Researcher: The target is an allene oxide cyclase barrel-like domain-containing protein from Actinomycetes, possibly just one domain of it: MRPRRARPVLSAVVLAAASGTAACGTNSAAAVASDPAPGCNVMDHLEEKIVAFSLNELGGPYPSLHDSATYQTRLYDSSGKQIATVYGKANIADRLPNGDLLEYSEETIELPAGTIESQGIYNVTQGQAHKWQFMPAIGTKGAYKGKMGKRSFKILKDGELLDAKIEVCPVK

The starting design is a 68-residue minibinder: MFEEILQRIKEMEELYGEEFWKEFRELTKEVMENMTDDEEKAELLERLLEAQLNFLKRLEGEEEEEEE

A model of the two together, with the target as the first chain:
């Protein structure tokens, strides 16, 4: 379990979080465009805003089986700086026995230091209930090239705002 | 064809890292774009979802890690 015992850093941590921006994940001072930076890139506590959403409701009101969408979001760090643009397309492709719907998405995540792609299947019914959803992610260009991990998101305000995290790490 | 894709999914489940992701991307795309039978498509998507979840669990175990 990740939350080891990150000490009970209650109010004092608020101060440290404000000063923790020095660990910019785009710190590729080497500036070597073809060589990915060592170590993991973790971008967490991101605010994700939906800036475009084009819906094809062939199956009925979204979300319904056979609906599809194209979308664009922007990711902001805790200081309010935009750090990425997400371009995605999604299709609701299956209904589980319990009635929940599965959605398939492909996303391209453009960042100043490179590109991360994410593609996967998730339970959109649970996503509409504001649960975390997860997809595999892989860096395809720049500082992220060849790194793998997870693109995570959770709706905070329907049609508008999500909480997000991207983590990619070198593979052996 | 359903049987061919199913076999590729079974083979994909034995892959790691980038090899898994490349095949997963190709298989999900093929199922979504090229399959016409709704029940076969649903069965393959559900198998792909299970494989995805297992892959993500493996990544958490490998990438987070500090052992106790």
């Amino acid at each position: 379990m990740r939350p080891r015992r990150a000490r009970p850093v209650l109010s004092a941590v608020v101060l440290a979080a404000a000063s923790g921006t020095a660990a910019c994940g785009t710190n590729s001072a080497a500036a070597v465009a073809s060589d990915p930076a060592p170590g993991c890139n973790v971008m967490d506590h991101l605010e994700e805003k939906i800036v475009a959403f084009s819906l094809n409701e062939l199956g009925g009101p979204y979300p319904s089986l056979h609906d599809s969408a194209t979308y664009q979001t922007r990711l902001y760090d805790s200081s309010g700086k935009q750090i990425a643009t997400v371009y995605g397309k999604a299709n609701i492709a299956d209904r589980l026995p319990n009635g929940d719907l599965l959605e398939y998405s492909e996303e391209t995540i453009e960042l100043p230091a490179g590109t991360i792609e994410s593609q996967g299947i998730y339970n959109v019914t649970q996503g509409q209930a504001h649960k975390w959803q997860f997809m595999p992610a892989i860096g395809t260009k720049g500082a992220y090239k060849g790194k793998m991990g997870k693109r995570s998101f959770k709706i905070l305000k329907d049609g508008e705002l999500l909480d997000a995290k991207i983590e990619v790490c070198p593979v052996k | 064809m359903f049987e061919e894709i199913l076999q590729r999914i079974k083979e994909m489940e034995e892959l790691y890292g980038e090899e898994f992701w490349k095949e997963f991307r190709e298989l999900t795309k093929e199922v979504m774009e090229n399959m016409t039978d709704d029940e076969e498509k649903a069965e393959l998507l559900e198998r792909l979802l299970e494989a995805q979840l297992n892959f993500l669990k493996r990544l958490e175990g490998e990438e987070e890690e500090e052992e106790e």

Where does it sit?

Modeller: Its second and third helices lie across the target's strands, covering nonpolar residues such as Ile121, Phe134 and Pro136, with polar Asp94, Glu106, Gln119 and Lys150 nearby. All structures and binding effects here are computed and would need checking by experiment. Each variant is compared with the reference, the best design so far.

Researcher: What does F24K/E64L do? The binder's Phe24, in helix 2, rests on target Gly120, while Glu64, in the tail, has no lasting contact.

Modeller: The pair is level by the score, so the reference stays. Lys24 hydrogen-bonds to target Gln119 and leans on Pro136, and Leu64 remains free. The new contacts may offset losing the ring, though the edits are not separated.

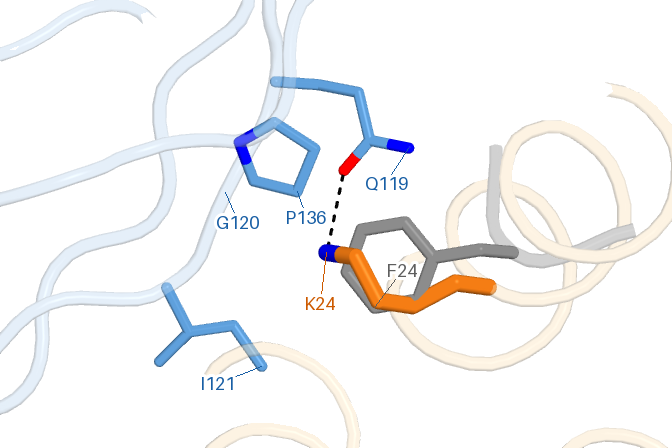
F24K beside target Gln119, Gly120, Ile121 and Pro136, with the old side chain gray, the new one orange and target residues blue. Only one of the repeated predictions is pictured each time, with dashes for its possible hydrogen bonds; some don't hold up in repeat predictions, and the text doesn't count them.

Researcher: And A42Y/E64N? Binder Ala42, in helix 3, only grazes target Asp94, and Glu64 is unengaged.

Modeller: Together they are computed to be unfavorable. Tyr42 presses against Asp94, and Asn64 finds no partner. A bulky ring may crowd the aspartate, but neither edit can be blamed alone.

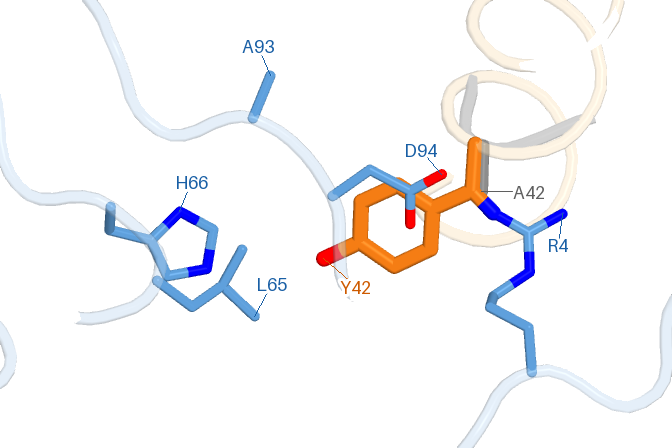
A42Y near target Ala93 and Asp94, with the old binder overlaid on the new pose.

Researcher: G17E changes a binder loop glycine that brushes target Met148. How does it fare?

Modeller: It is predicted to destabilize the complex. Glu17 reaches target Met148 and Val171, while the salt bridge from binder Lys29 to target Glu106 disappears. Nonpolar neighbors may suit a carboxylate poorly, or the loop may need glycine's flexibility.

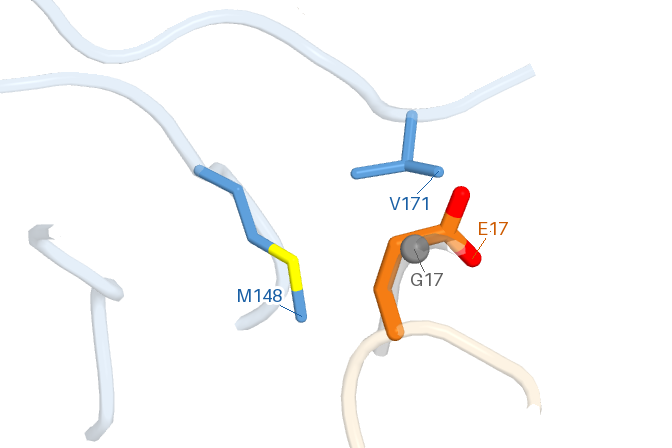
G17E with target Met148 and Val171.

Researcher: What about F24Y, on the binder ring that covers target Gly120?

Modeller: That variant is inferior by the score. Tyr24 still covers Gly120, so the contacts offer little explanation. Since the variant with a hydrogen-bonding lysine here held level, polarity alone seems an unlikely cause; the rigidly held hydroxyl may lack a partner.

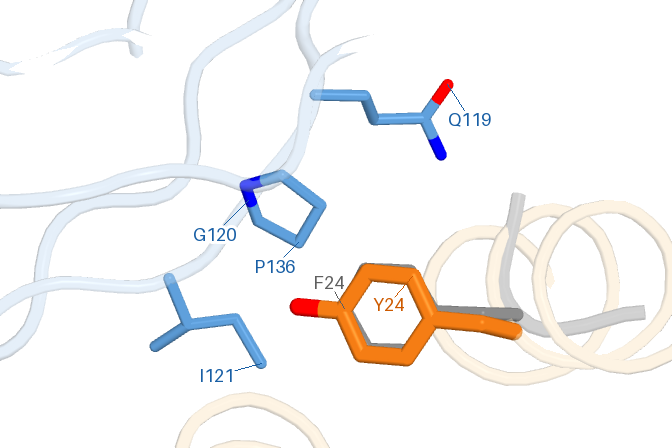
F24Y with target Gln119, Gly120, Ile121 and Pro136.

Researcher: E66D shortens a binder tail residue that has no stable hold on the target. Does it matter?

Modeller: It is computed to be neutral and is not kept. Asp66 is equally unattached and carries the same charge, which probably explains the tie.

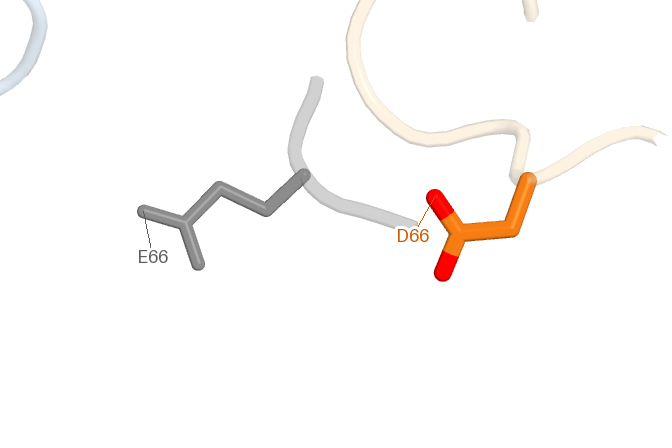
E66D, with the old binder overlaid on the new pose and no target residue near enough to draw.

Researcher: In helix 3, binder Leu56 lies against target Phe134, Pro136 and Lys150. What happens with L56R?

Modeller: The edit is predicted to destabilize the complex. Of those partners, Arg56 keeps only Phe134. A charged group probably fits this largely nonpolar patch poorly, especially near the positive Lys150.

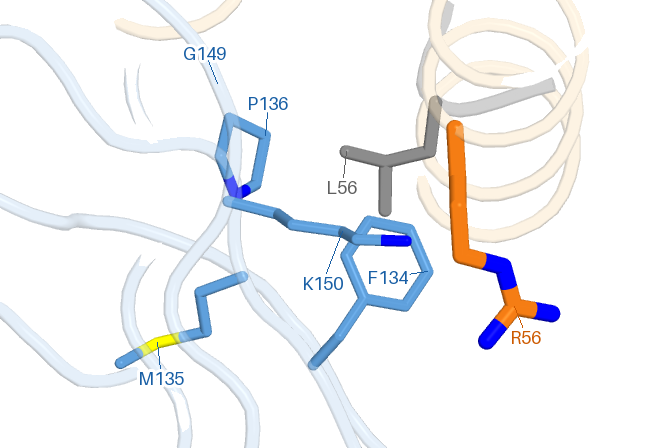
L56R with target Phe134, Pro136 and Lys150.

Researcher: And K41R? Binder Lys41, in helix 3, makes no persistent contact.

Modeller: This one is superior by the score and becomes the reference. Arg41 lightly touches target Ala93 and Asp94, and its longer reach may bring positive charge closer to the aspartate. Helix 2 also settles differently: binder Trp21 takes over from Arg25 in a backbone hydrogen bond with target Gln119 and meets Ala137, while binder Phe24 reaches target Ile121.

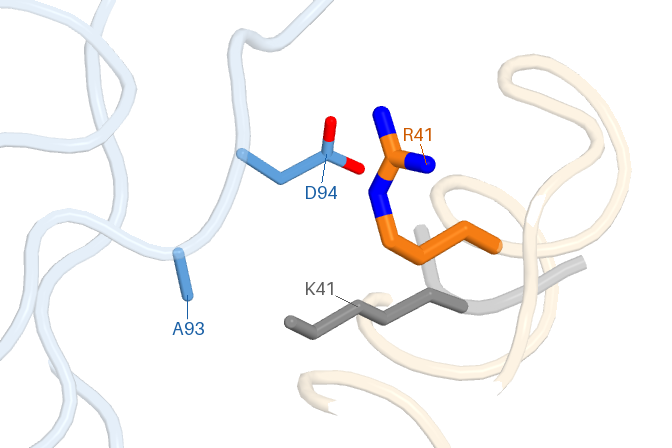
K41R with target Ala93 and Asp94.

Researcher: Q52L/L56Y alters two positions in helix 3. Binder Gln52 sits over target Gly120 and Pro136 and hydrogen-bonds to the Ile121 backbone, while Leu56 now contacts Pro136 and Lys150. What is the result?

Modeller: The combination is computed to be strongly unfavorable. No reliable bound arrangement emerges, so new contacts cannot be described. Leucine's side chain cannot make glutamine's hydrogen bond, and tyrosine may be too large, but their shares of the loss are unknown.

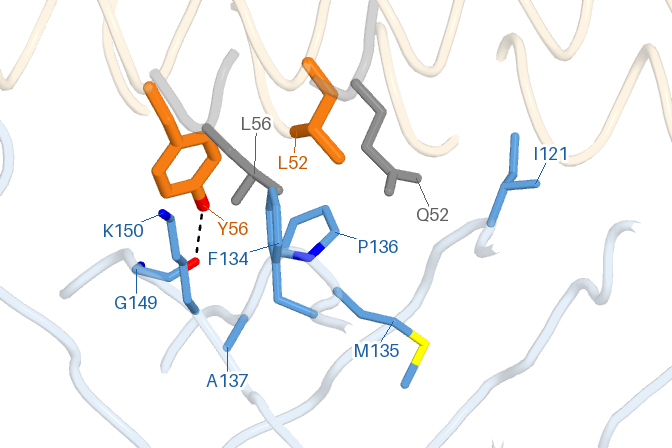
Q52L/L56Y with target Ile121, Phe134, Pro136 and Lys150.

Researcher: What of R41I, where the binder's arginine skims target Ala93 and Asp94?

Modeller: Isoleucine is inferior by the score, so arginine stays. Ile41 only brushes Ala93, and the contacts that binder Trp21 and Phe24 had gained are lost. Binder Glu46 again lies near the like-charged Asp94. This suggests that a long, positive side chain suits this acidic edge.

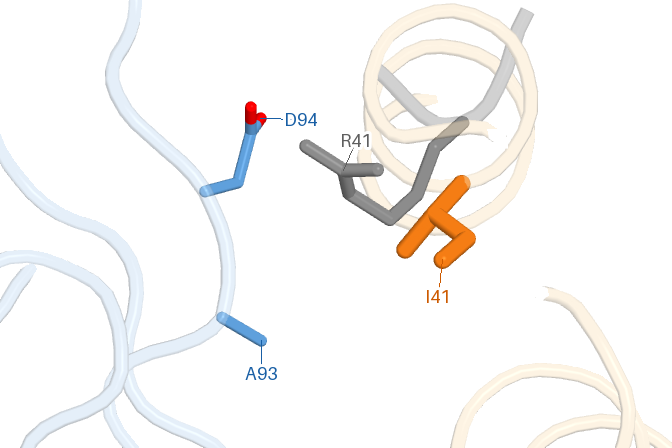
R41I with target Ala93 and Asp94.

Researcher: L56E puts an acid where the binder's leucine meets target Pro136 and Lys150. How does that compare?

Modeller: It is computed to be unfavorable. Glu56 retains Pro136 but forms no salt bridge with Lys150, and binder Phe55 and Leu59 lose touch with target Pro136 and Gly149, respectively. With both charges faring worse, the position appears to prefer a nonpolar side chain.

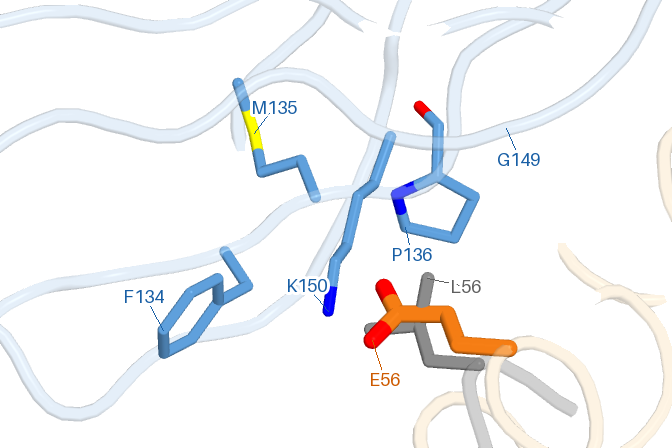
L56E with target Phe134, Pro136 and Lys150.

Researcher: Binder Gly61, just past helix 3, has no regular partner on the target. Does G61L change anything?

Modeller: The complex is predicted to be about as stable as before, and the reference stands. Leu61 also finds no lasting partner, so its nonpolar surface presumably adds little to the interface.

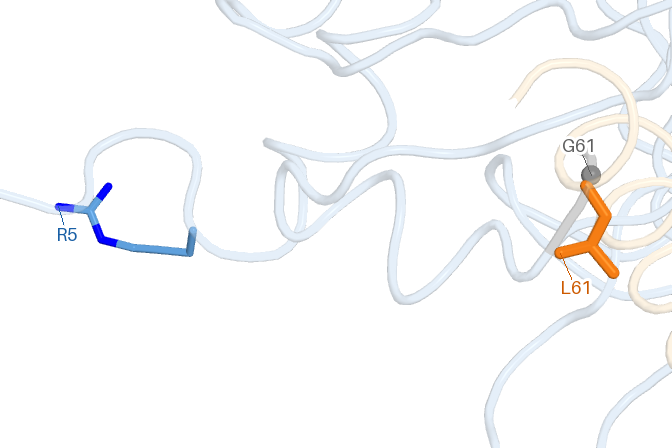
G61L with target Arg5.

Researcher: What about Q52A alone? That binder glutamine covers target Gly120 and Pro136 and bonds to the backbone of Ile121.

Modeller: It is predicted to destabilize the complex severely. Ala52 keeps only Pro136, and binder Trp21 loses its hydrogen bond to target Gln119. Glutamine probably anchors the interface by filling this space while satisfying a strand's backbone. That would also fit the large loss in the variant containing Leu52.

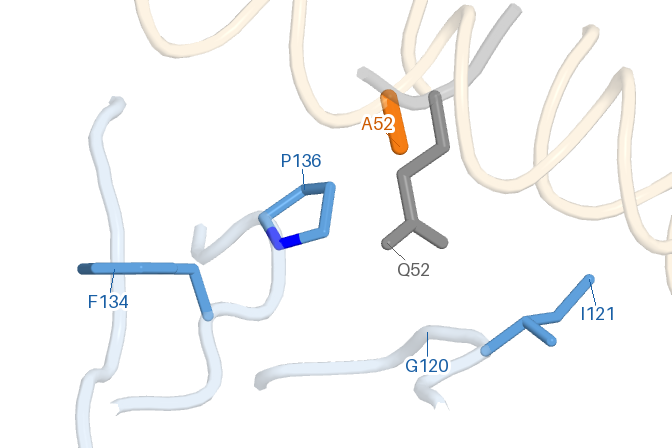
Q52A with target Gly120, Ile121 and Pro136.

Researcher: In helix 2, binder Lys29 lies along target Tyr104 and forms a salt bridge with Glu106. What does K29P do?

Modeller: The result is inferior by the score. Pro29 makes only glancing contact with target Tyr104 and Gln119, and the salt bridge is gone. Proline also lacks the backbone NH that a helix uses, so both lost charge and distortion could contribute.

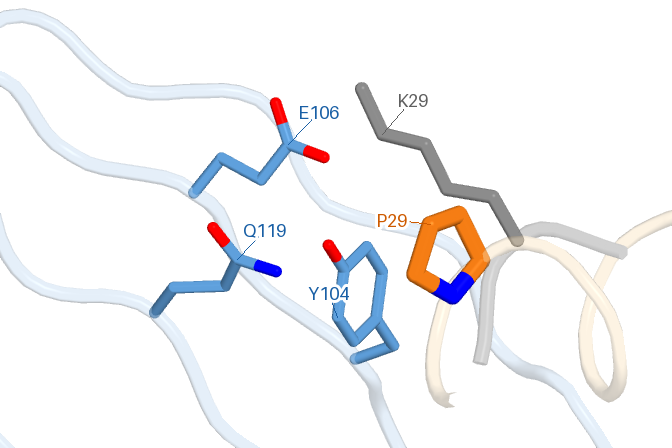
K29P with target Tyr104, Glu106 and Gln119.

Researcher: And R25K, in the same helix? The binder's arginine currently rests against target Gln119.

Modeller: Lysine is computed to be favorable and joins Arg41 in the reference. Lys25 keeps the Gln119 contact, while binder Leu56 picks up target Phe134 and Met135. A slimmer side chain may let the helices seat better, though the local contacts do not show why.

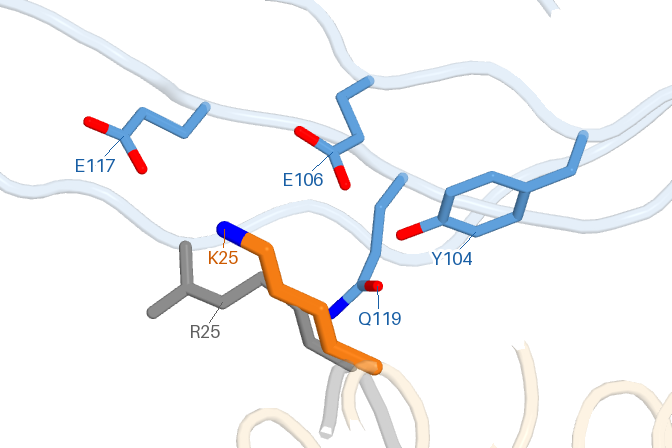
R25K with target Glu106, Glu117 and Gln119.

Researcher: Binder Glu63, in the tail, is just within reach of target Cys169. How does E63V fare?

Modeller: It is neither superior nor inferior by the score, so it is left out. Val63 makes fuller contact with Cys169, but such peripheral packing seems to count for little.

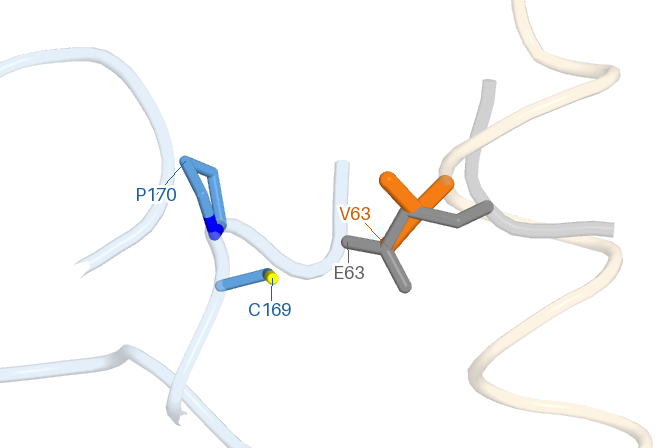
E63V with target Cys169 and Pro170.

Researcher: What about W21Y/E67G? Binder Trp21, in helix 2, spans target Glu117 to Gln119 and Pro136 to Ile138, with a backbone hydrogen bond to Gln119. Glu67, in the tail, touches target Lys172.

Modeller: The pair is predicted to stabilize the complex, and both edits enter the reference. Tyr21 keeps the hydrogen bond and the Pro136 to Ile138 stretch, leaves Glu117 and Ser118, and reaches Met148, as does binder Leu59. Gly67 has no lasting contact. The smaller ring may fit the nonpolar patch better, but neither edit is assessed alone.

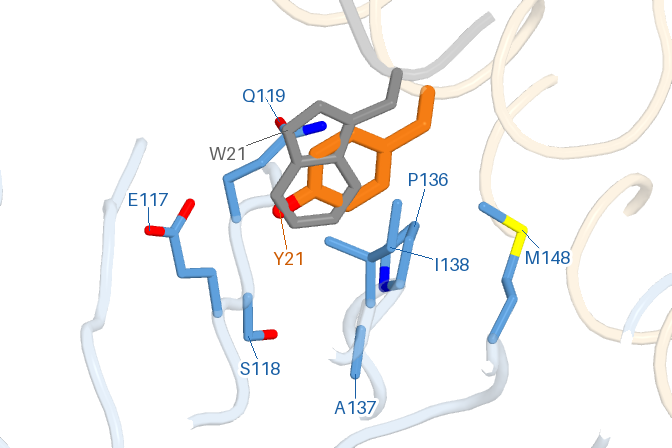
W21Y with target Gln119, Pro136, Ala137, Ile138 and Met148.

Researcher: And L56I? The binder's leucine here sits on target Phe134 and Pro136.

Modeller: Its effect is computed to be negligible, so leucine stays. Ile56 holds both partners and adds target Met135 and Lys150. Similar size and nonpolar character probably explain why it is tolerated where arginine and glutamate are not.

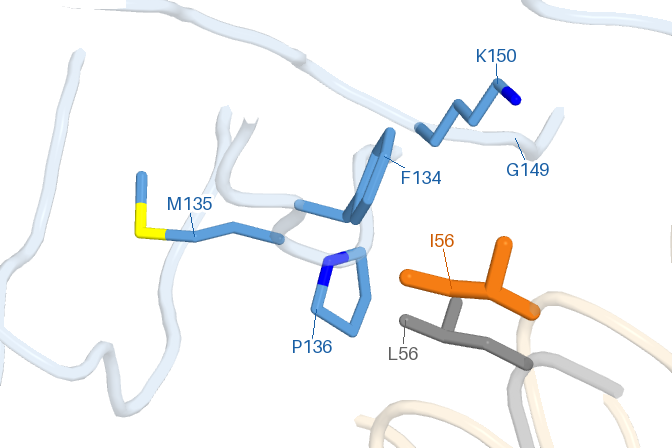
L56I with target Phe134, Met135, Pro136 and Lys150.

Researcher: Which design is best overall?

Modeller: The one carrying W21Y/R25K/K41R/E67G, which is far superior to the start by the score and has a confidently predicted interface: MFEEILQRIKEMEELYGEEFYKEFKELTKEVMENMTDDEERAELLERLLEAQLNFLKRLEGEEEEEGE

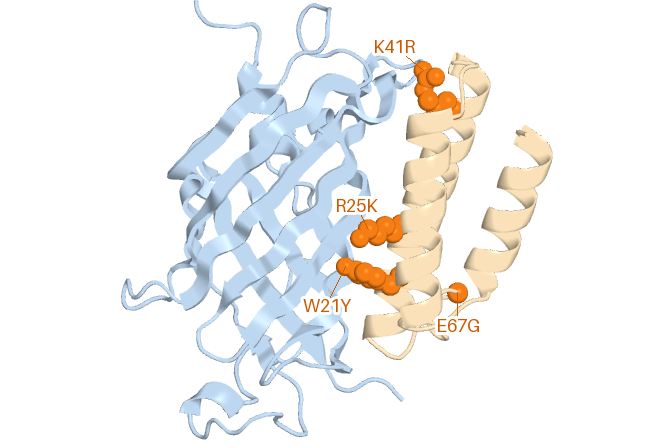
The whole final complex, with the target pale blue, the binder pale orange and side chains that differ from the start as orange spheres.

Researcher: What does this target want from a binder?

Modeller: The predictions favor glutamine at binder position 52, which in the final design hydrogen-bonds to the backbones of target Ile121 and Phe134. Around it they favor nonpolar packing: leucine or isoleucine at 56 against Phe134 and Pro136, and phenylalanine rather than tyrosine at 24. Tyrosine at 21 covers Pro136 to Ile138 and Met148, though its predicted benefit is inseparable from E67G. Binder Thr28, Met32, Leu45, Leu49, Phe55 and Leu59 complete the packing but are never varied.

Around the rim, the predictions favor arginine at 41 and lysine at 25 and 29. In the final model, binder Arg41, Lys29 and Glu60 form salt bridges with target Asp94, Glu106 and Lys150, respectively.

They argue against replacing Gln52, putting charge at 56, proline at 29 or glutamate at 17, and possibly against bulk at 42. Single edits in the tail make little predicted difference.